Nanobody mutations against a DUF3303 domain-containing protein

Target, a DUF3303 domain-containing protein from the Terrabacteria group (possibly a single domain of it): MVKATILVPVKDNDGRPFEWEAWQELQQRLLQFGGYTDGGLVAGAWESEGRVYQDENRQFIIALSSWRDVPRFLDLAEWVRVRFRQEAVYIEIAGIPEILAG

Starting nanobody (VHH): QVQLVETGGGLVQPGGSLRLSCTASGFDFSRSLATWYRQAPGKQRELVAVIFSGDGSTNYTDSVRGRFTISRDNTKNMVYLQMNSLKPEDTAVYYCNVGASSSWGQGTQVTVSS

Predicted structure:
């Protein structure tokens, strides 16, 4: 069993929430893995050039049955990146972080 | 658009070795994980090996563990698959990929025949 994690931003670059349909589509895709854990909102902060930036992401956790499912998870991550209009999406596979940029 | 080119395949006897190479244009391998897949006739494409971009960790499907080694050279934007102790069941077209690219190369044929 391989733990996979994806962080999905809760607002677009203009500060607007994504449409309900996007979240519904995401839930349907996550369920195709047999289920998922909604890890809730995770808040981050980082500093650049004397300014503090804050962001919020929604964490989803999937238990992949084996490494054979990693390609399907990568497809989900790319779909998230495009559907949620991101330049890159943060994932973890077996605790190893990756940033997928299109 | 990512374009991937696989090379290094060929005909080899059981127990032999081959080294596959993968180049990409339009994408920097150092920014994302890289993978090798294979597809035997009549079967679905299956994961063979993965190398992560951050810490360089690798993983393999059980049937090749201990025999195959994935590696990368970020200065050349290349990913390799060293295949040792080849068996007839390794016969397939081998494909590389980067990140979750939906673009696939033509692959490189590996044939292991007794």
């Amino acid at each position: 069993m391989v733990k996979a994690t994806i962080l999905v931003p809760v607002k677009d670059n203009d500060g607007r929430p994504f449409e309900w349909e996007a979240w519904q589509e995401l839930q349907q895709r996550l369920l195709q893995f047999g289920g998922y854990t909604d890890g809730g909102l995770v808040a981050g902060a980082w500093e650049s050039e004397g300014r503090v930036y804050q962001d919020e992401n929604r964490q989803f956790i999937i238990a992949l049955s084996s490494w054979r499912d990693v390609p399907r998870f990568l497809d989900l991550a790319e779909w998230v990146r495009v559907r949620f209009r991101q330049e890159a999406v943060y994932i973890e596979i077996a605790g190893i972080p990756e940033i997928l940029a299109g | 658009q990512v374009q991937l080119v696989e090379t290094g395949g060929g005909l080899v006897q059981p127990g032999g070795s081959l080294r596959l190479s993968c180049t990409a244009s339009g994408f920097d391998f150092s920014r994302s994980l890289a993978t090798w897949y294979r597809q035997a006739p009549g079967k679905q494409r299956e994961l063979v090996a993965v190398i992560f971009s951050g810490d360089g960790s690798t993983n393999y499907t059980d049937s090749v563990r201990g025999r195959f080694t994935i590696s990368r050279d970020n200065t050349k934007n290349m990913v390799y698959l060293q295949m040792n102790s080849l068996k007839p069941e390794d016969t397939a077209v081998y494909y590389c990929n980067v990140g979750a690219s939906s673009s696939w190369g033509q692959g490189t044929q590996v044939t292991v025949s007794s």

The site on the target combined helix residues (W67, R68, V70, P71, L74, D75, E78) with strand residues (I93 and I96 through L100). Numbering is sequential along each chain rather than by an antibody scheme. All structures and outcomes here were computed with a predictive model, not measured, and real binding may differ.

In the starting design, binder F52 in CDR2 lay against target W67, I93, I96 and E98, while binder V50 and N59 also met W67. Binder L33 in CDR1 and S53 in CDR2 hydrogen-bonded to target E98. Binder L33 and A100 (CDR3) covered target L74, and framework residues Y37 and L47 rested on target P71. Each step mutated the parent sequence, meaning the best binder so far, and was compared with it.

Step 1, A to M at position 34, was predicted to destabilize the complex greatly. This CDR1 alanine had no consistent contact with the target, and the mutant could not be placed reliably. The contacts do not explain the loss, though a longer side chain may have disturbed the nanobody's own packing in this sequence.

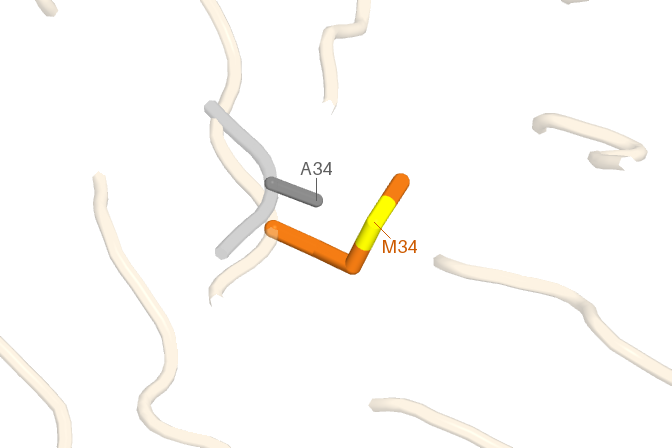
A to M at position 34, with the old side chain gray and the new one orange; target residues, blue in close-ups, are too distant to appear here. Throughout, dashed lines are the polar contacts of just the one model drawn; the text follows the consensus of the predictions, so the two can differ.

Step 2 combined G to A at position 54 with G to T at position 99, and a much weaker binder was expected. Binder G54 had grazed target E98, and binder G99 had grazed target L74 and L100. The mutant had no dependable binding mode. Added bulk could have crowded either spot, but the two effects were not separated.

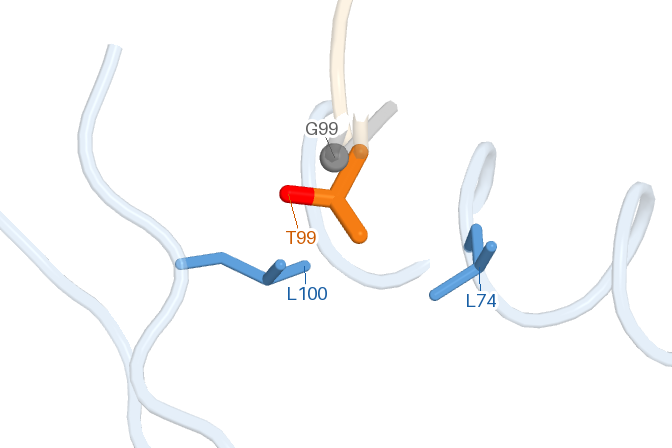
G to T at position 99, with target L74 and L100.

Step 3, A to Q at position 100, was predicted to impair binding. The alanine had rested on target L74, and with glutamine the placement became uncertain. A methyl group probably suits that leucine better than a long polar side chain does.

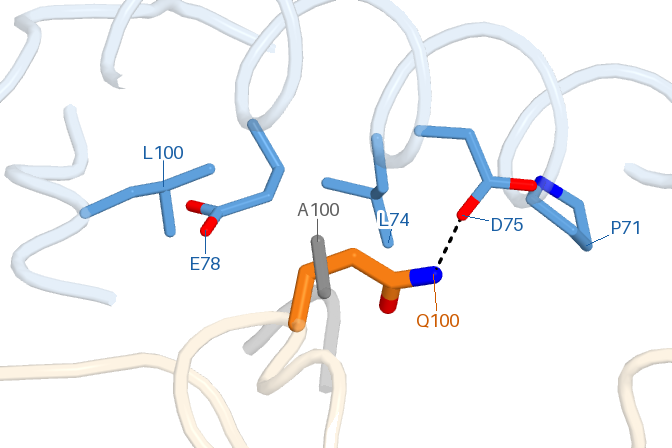
A to Q at position 100, with target P71, L74, D75, E78 and L100.

Step 4 paired L to Y at position 33 with N to M at position 59 and was far inferior by the score. Binder L33 had bridged target L74 and E98, and binder N59 had lain against target W67. No trustworthy arrangement emerged for the mutant. The tyrosine ring may have been too bulky, or the asparagine's amide may have been needed.

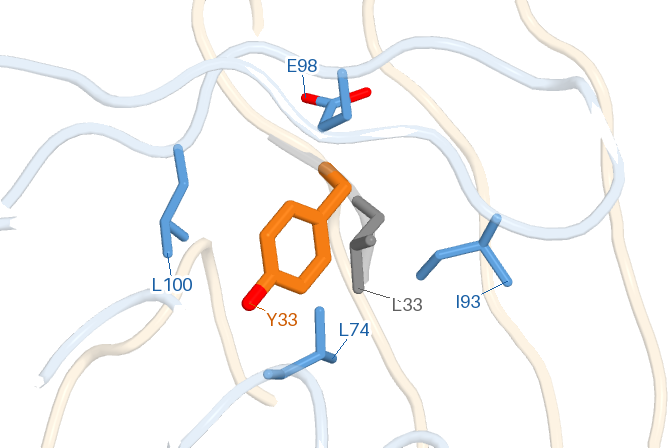
L to Y at position 33, with target L74, I93, E98 and L100.

In step 5, S to D at position 53 and S to G at position 57 were together predicted to be very damaging. Binder S53 had hydrogen-bonded to target E98, whereas binder S57 only brushed target I96. The new contacts could not be established. Repulsion between aspartate and E98 is a plausible cause, although glycine may also have loosened the loop.

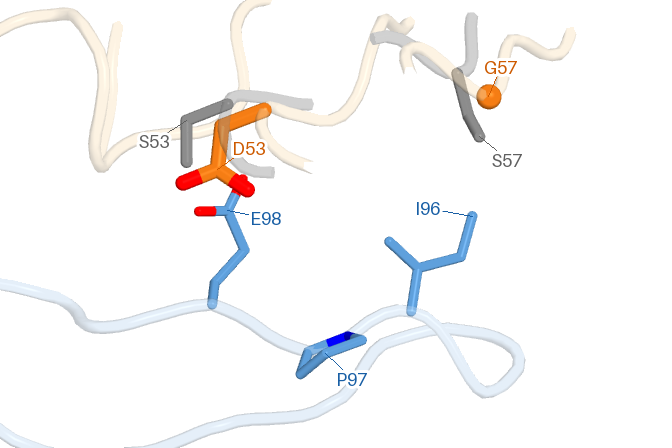
S to D at position 53 and S to G at position 57, with target I96, P97 and E98.

Step 6, G to E at position 54, was predicted to be tolerated, with no clear change, and was not kept. Where glycine had skimmed target E98, glutamate leaned on target P97. There was evidently room for a side chain, but a negative charge near E98 may have offset the added packing.

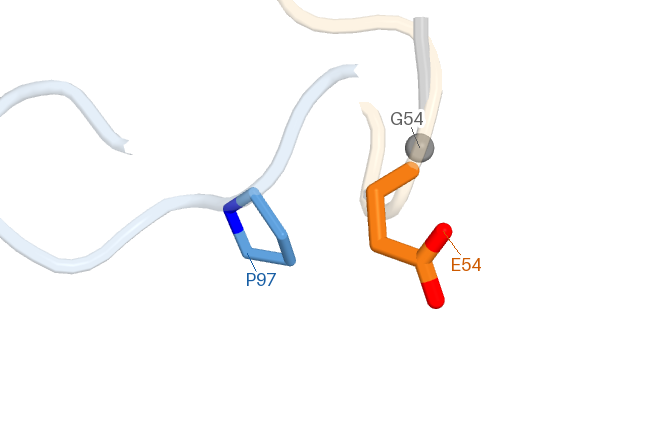
G to E at position 54, with target P97.

Step 7, N to L at position 59, was expected to give a weaker binder. The asparagine had contacted target W67, and the leucine variant found no reliable fit. The two side chains are similar in size, which suggests that the polar amide mattered beside this tryptophan.

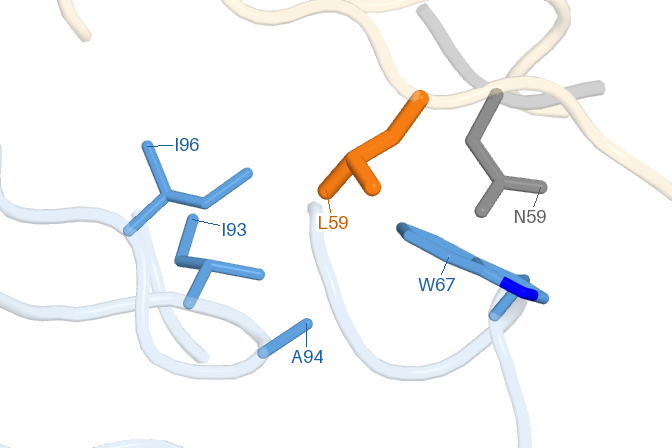
N to L at position 59, with target W67, I93, A94 and I96.

Step 8 introduced S to H at position 53 and D to I at position 55, and was predicted to impair binding severely. Binder S53 had held target E98 through hydrogen bonds, while binder D55 hardly reached target I96. The mutant's position on the target was uncertain. Histidine may not fit where serine did, but the isoleucine could also have been responsible.

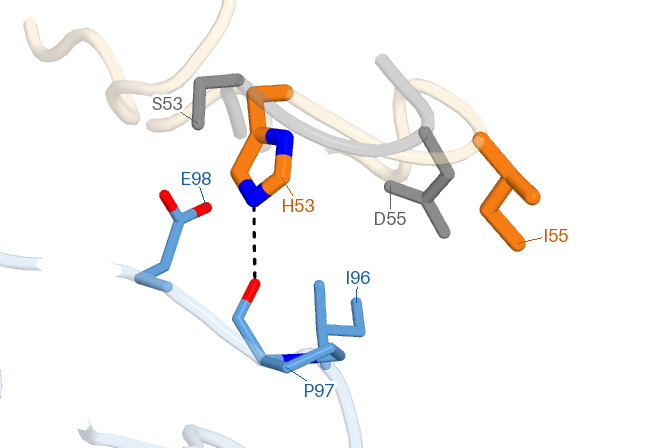
S to H at position 53 and D to I at position 55, with target I96, P97 and E98.

Step 9, G to S at position 54, was predicted to stabilize the complex. In place of glycine's faint contact with target E98, serine sat against target P97, hydrogen-bonded to that proline's backbone, and made a backbone hydrogen bond with E98. A small, neutral hydroxyl side chain seems to suit this strand, adding polar contacts without glutamate's charge. This variant became the parent sequence.

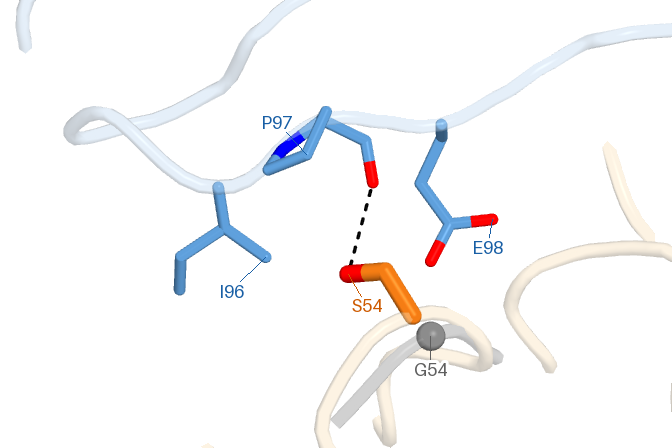
G to S at position 54, with target I96, P97 and E98.

Step 10, A to M at position 34 with D to N at position 55, was inferior by the score. Binder residue 34 still had no lasting target contact, and residue 55 still only brushed target I96. However, binder L33 lost its packing against target L74. The methionine may have displaced its neighbour, though this pair alone cannot show that.

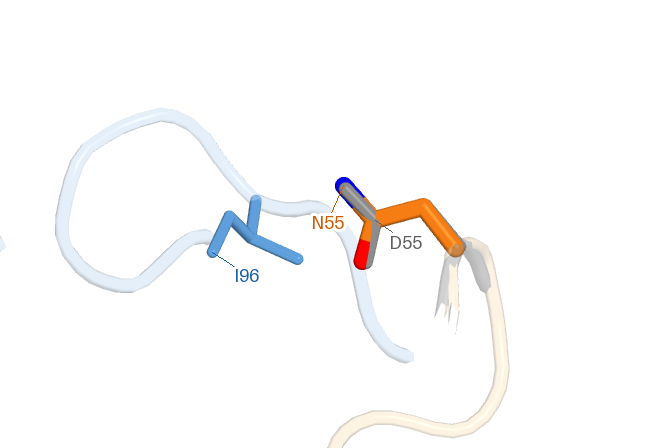
D to N at position 55, with target I96.

Step 11, A to R at position 100, was predicted to be highly damaging. Alanine's contact with target L74 gave way to a complex that could not be modelled with confidence, although acidic target D75 and E78 lay nearby as possible partners. Taken with the glutamine result, this suggests that a small nonpolar side chain matters more here than complementary charge.

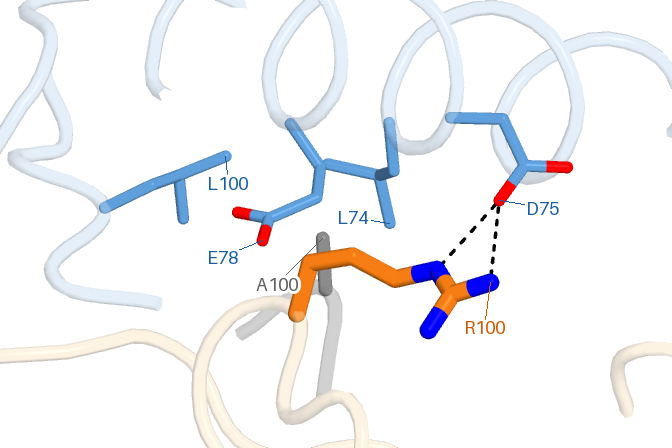
A to R at position 100, with target L74, D75, E78 and L100.

Step 12 combined F to L at position 27 with S to G at position 53 and was predicted to destabilize the complex. Binder residue 27 traded a glancing contact with target A101 for one with target G102. Binder G53 kept the backbone hydrogen bond to target E98 but lost the one from serine's side chain. Elsewhere, binder S54 stopped packing against target P97, and binder L47 reached target W67. The missing hydroxyl is a likely cause, though it was not tested alone.

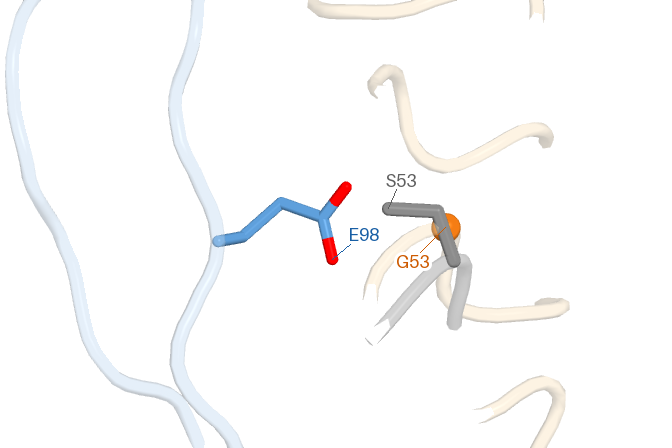
S to G at position 53, with target E98.

Step 13, D to T at position 28, was about level with the parent sequence by the score and was not carried forward. Threonine met target A101, where aspartate had made no regular contact. Extra packing at the rim of the site apparently counted for little.

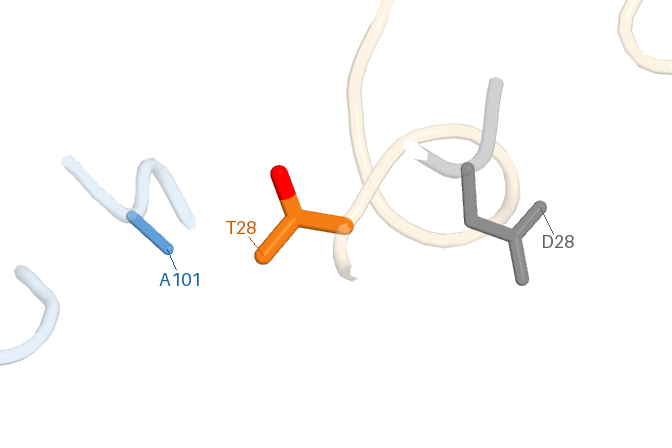
D to T at position 28, with target A101 and the old binder overlaid on the new pose.

In step 14, D to N at position 55 and T to S at position 58 were together predicted to be advantageous. Binder N55 brushed target I96 just as aspartate had, and binder residue 58 had no stable target contact in either form, so the contacts leave the gain unexplained. Removing a negative charge from the loop facing target E98 may have helped, but neither mutation was isolated. Both joined S54 in the parent sequence.

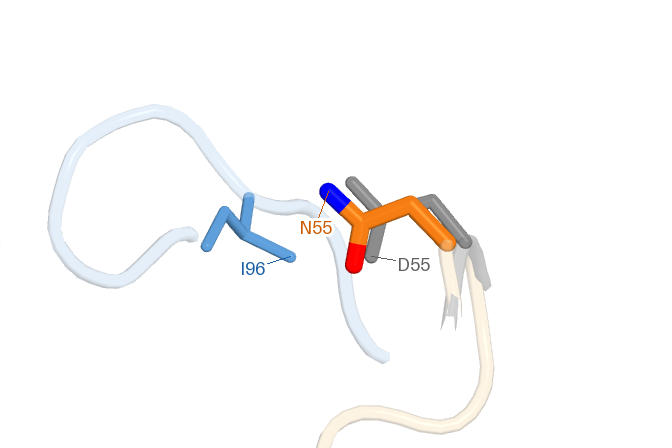
D to N at position 55, with target I96.

Step 15, L to R at position 33, was expected to produce a far weaker binder. The leucine had lain against target L74 and E98, and the arginine variant could not be positioned convincingly. Arginine might in principle pair with E98, but its charge was probably costly among hydrophobic target L74, I93 and L100.

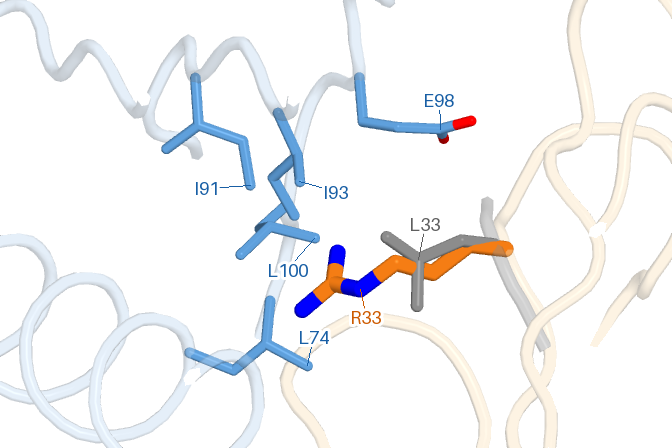
L to R at position 33, overlaid on the earlier design's pose, with target L74, I91, I93, E98 and L100.

Step 16, L to M at position 33 with A to M at position 34, was predicted to improve binding, and both mutations were kept. Binder M33 retained the packing against target L74 and E98 and extended it to target L100, although the backbone hydrogen bond to E98 was gone. Binder M34, like the alanine, had no consistent target contact. Flexible, unbranched methionine at position 33 may follow this surface better than leucine. It may also accommodate M34, which had appeared only in inferior variants while next to L33. M33 was never tried alone, so the gain belongs to the pair.

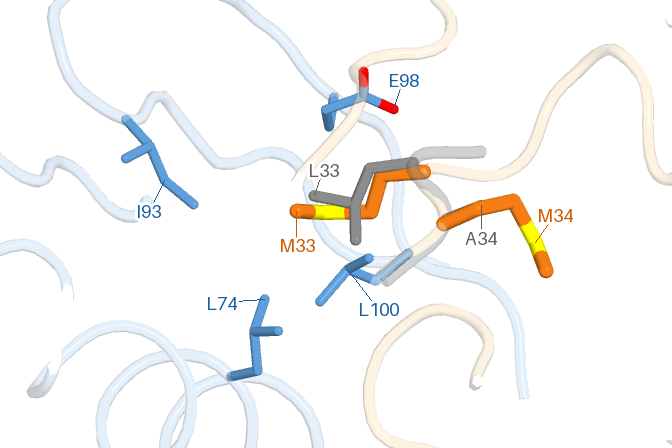
L to M at position 33 and A to M at position 34, with target L74, I93, E98 and L100.

The best design overall came from step 16: QVQLVETGGGLVQPGGSLRLSCTASGFDFSRSMMTWYRQAPGKQRELVAVIFSSNGSSNYTDSVRGRFTISRDNTKNMVYLQMNSLKPEDTAVYYCNVGASSSWGQGTQVTVSS

It carried M33, M34, S54, N55 and S58 and was far superior to the starting design by the score, with moderate confidence in its predicted interface. Some unmutated binder residues had also gained contacts: E46 formed a salt bridge with target R68, L47 touched target W67, N59 hydrogen-bonded to that tryptophan, and A100 reached target E78.

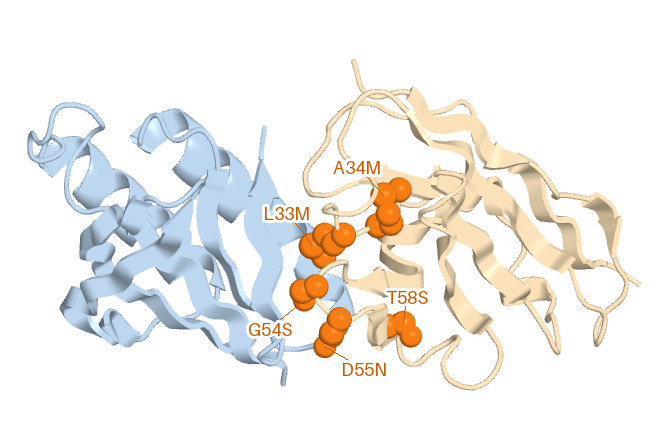
The final complex, with the target pale blue, the binder pale orange and side chains that differ from the start as orange spheres.

The predictions favored a binder that covers the target's hydrophobic surface and hydrogen-bonds to the strand at target P97 and E98. Binder F52, V50, L47 and Y37, none of them varied, supplied aromatic and aliphatic packing around target W67 and P71. Binder position 33 called for a nonpolar chain against target L74 and L100, with methionine doing best when paired with M34. Serines were preferred at binder positions 53 and 54, asparagine at 59, and alanine at 100.

The predictions argued against arginine at binder position 33, long polar or charged side chains at 100, leucine at 59, and M34 beside L33. Every variant that replaced binder S53 was also inferior by the score, although each carried a second mutation.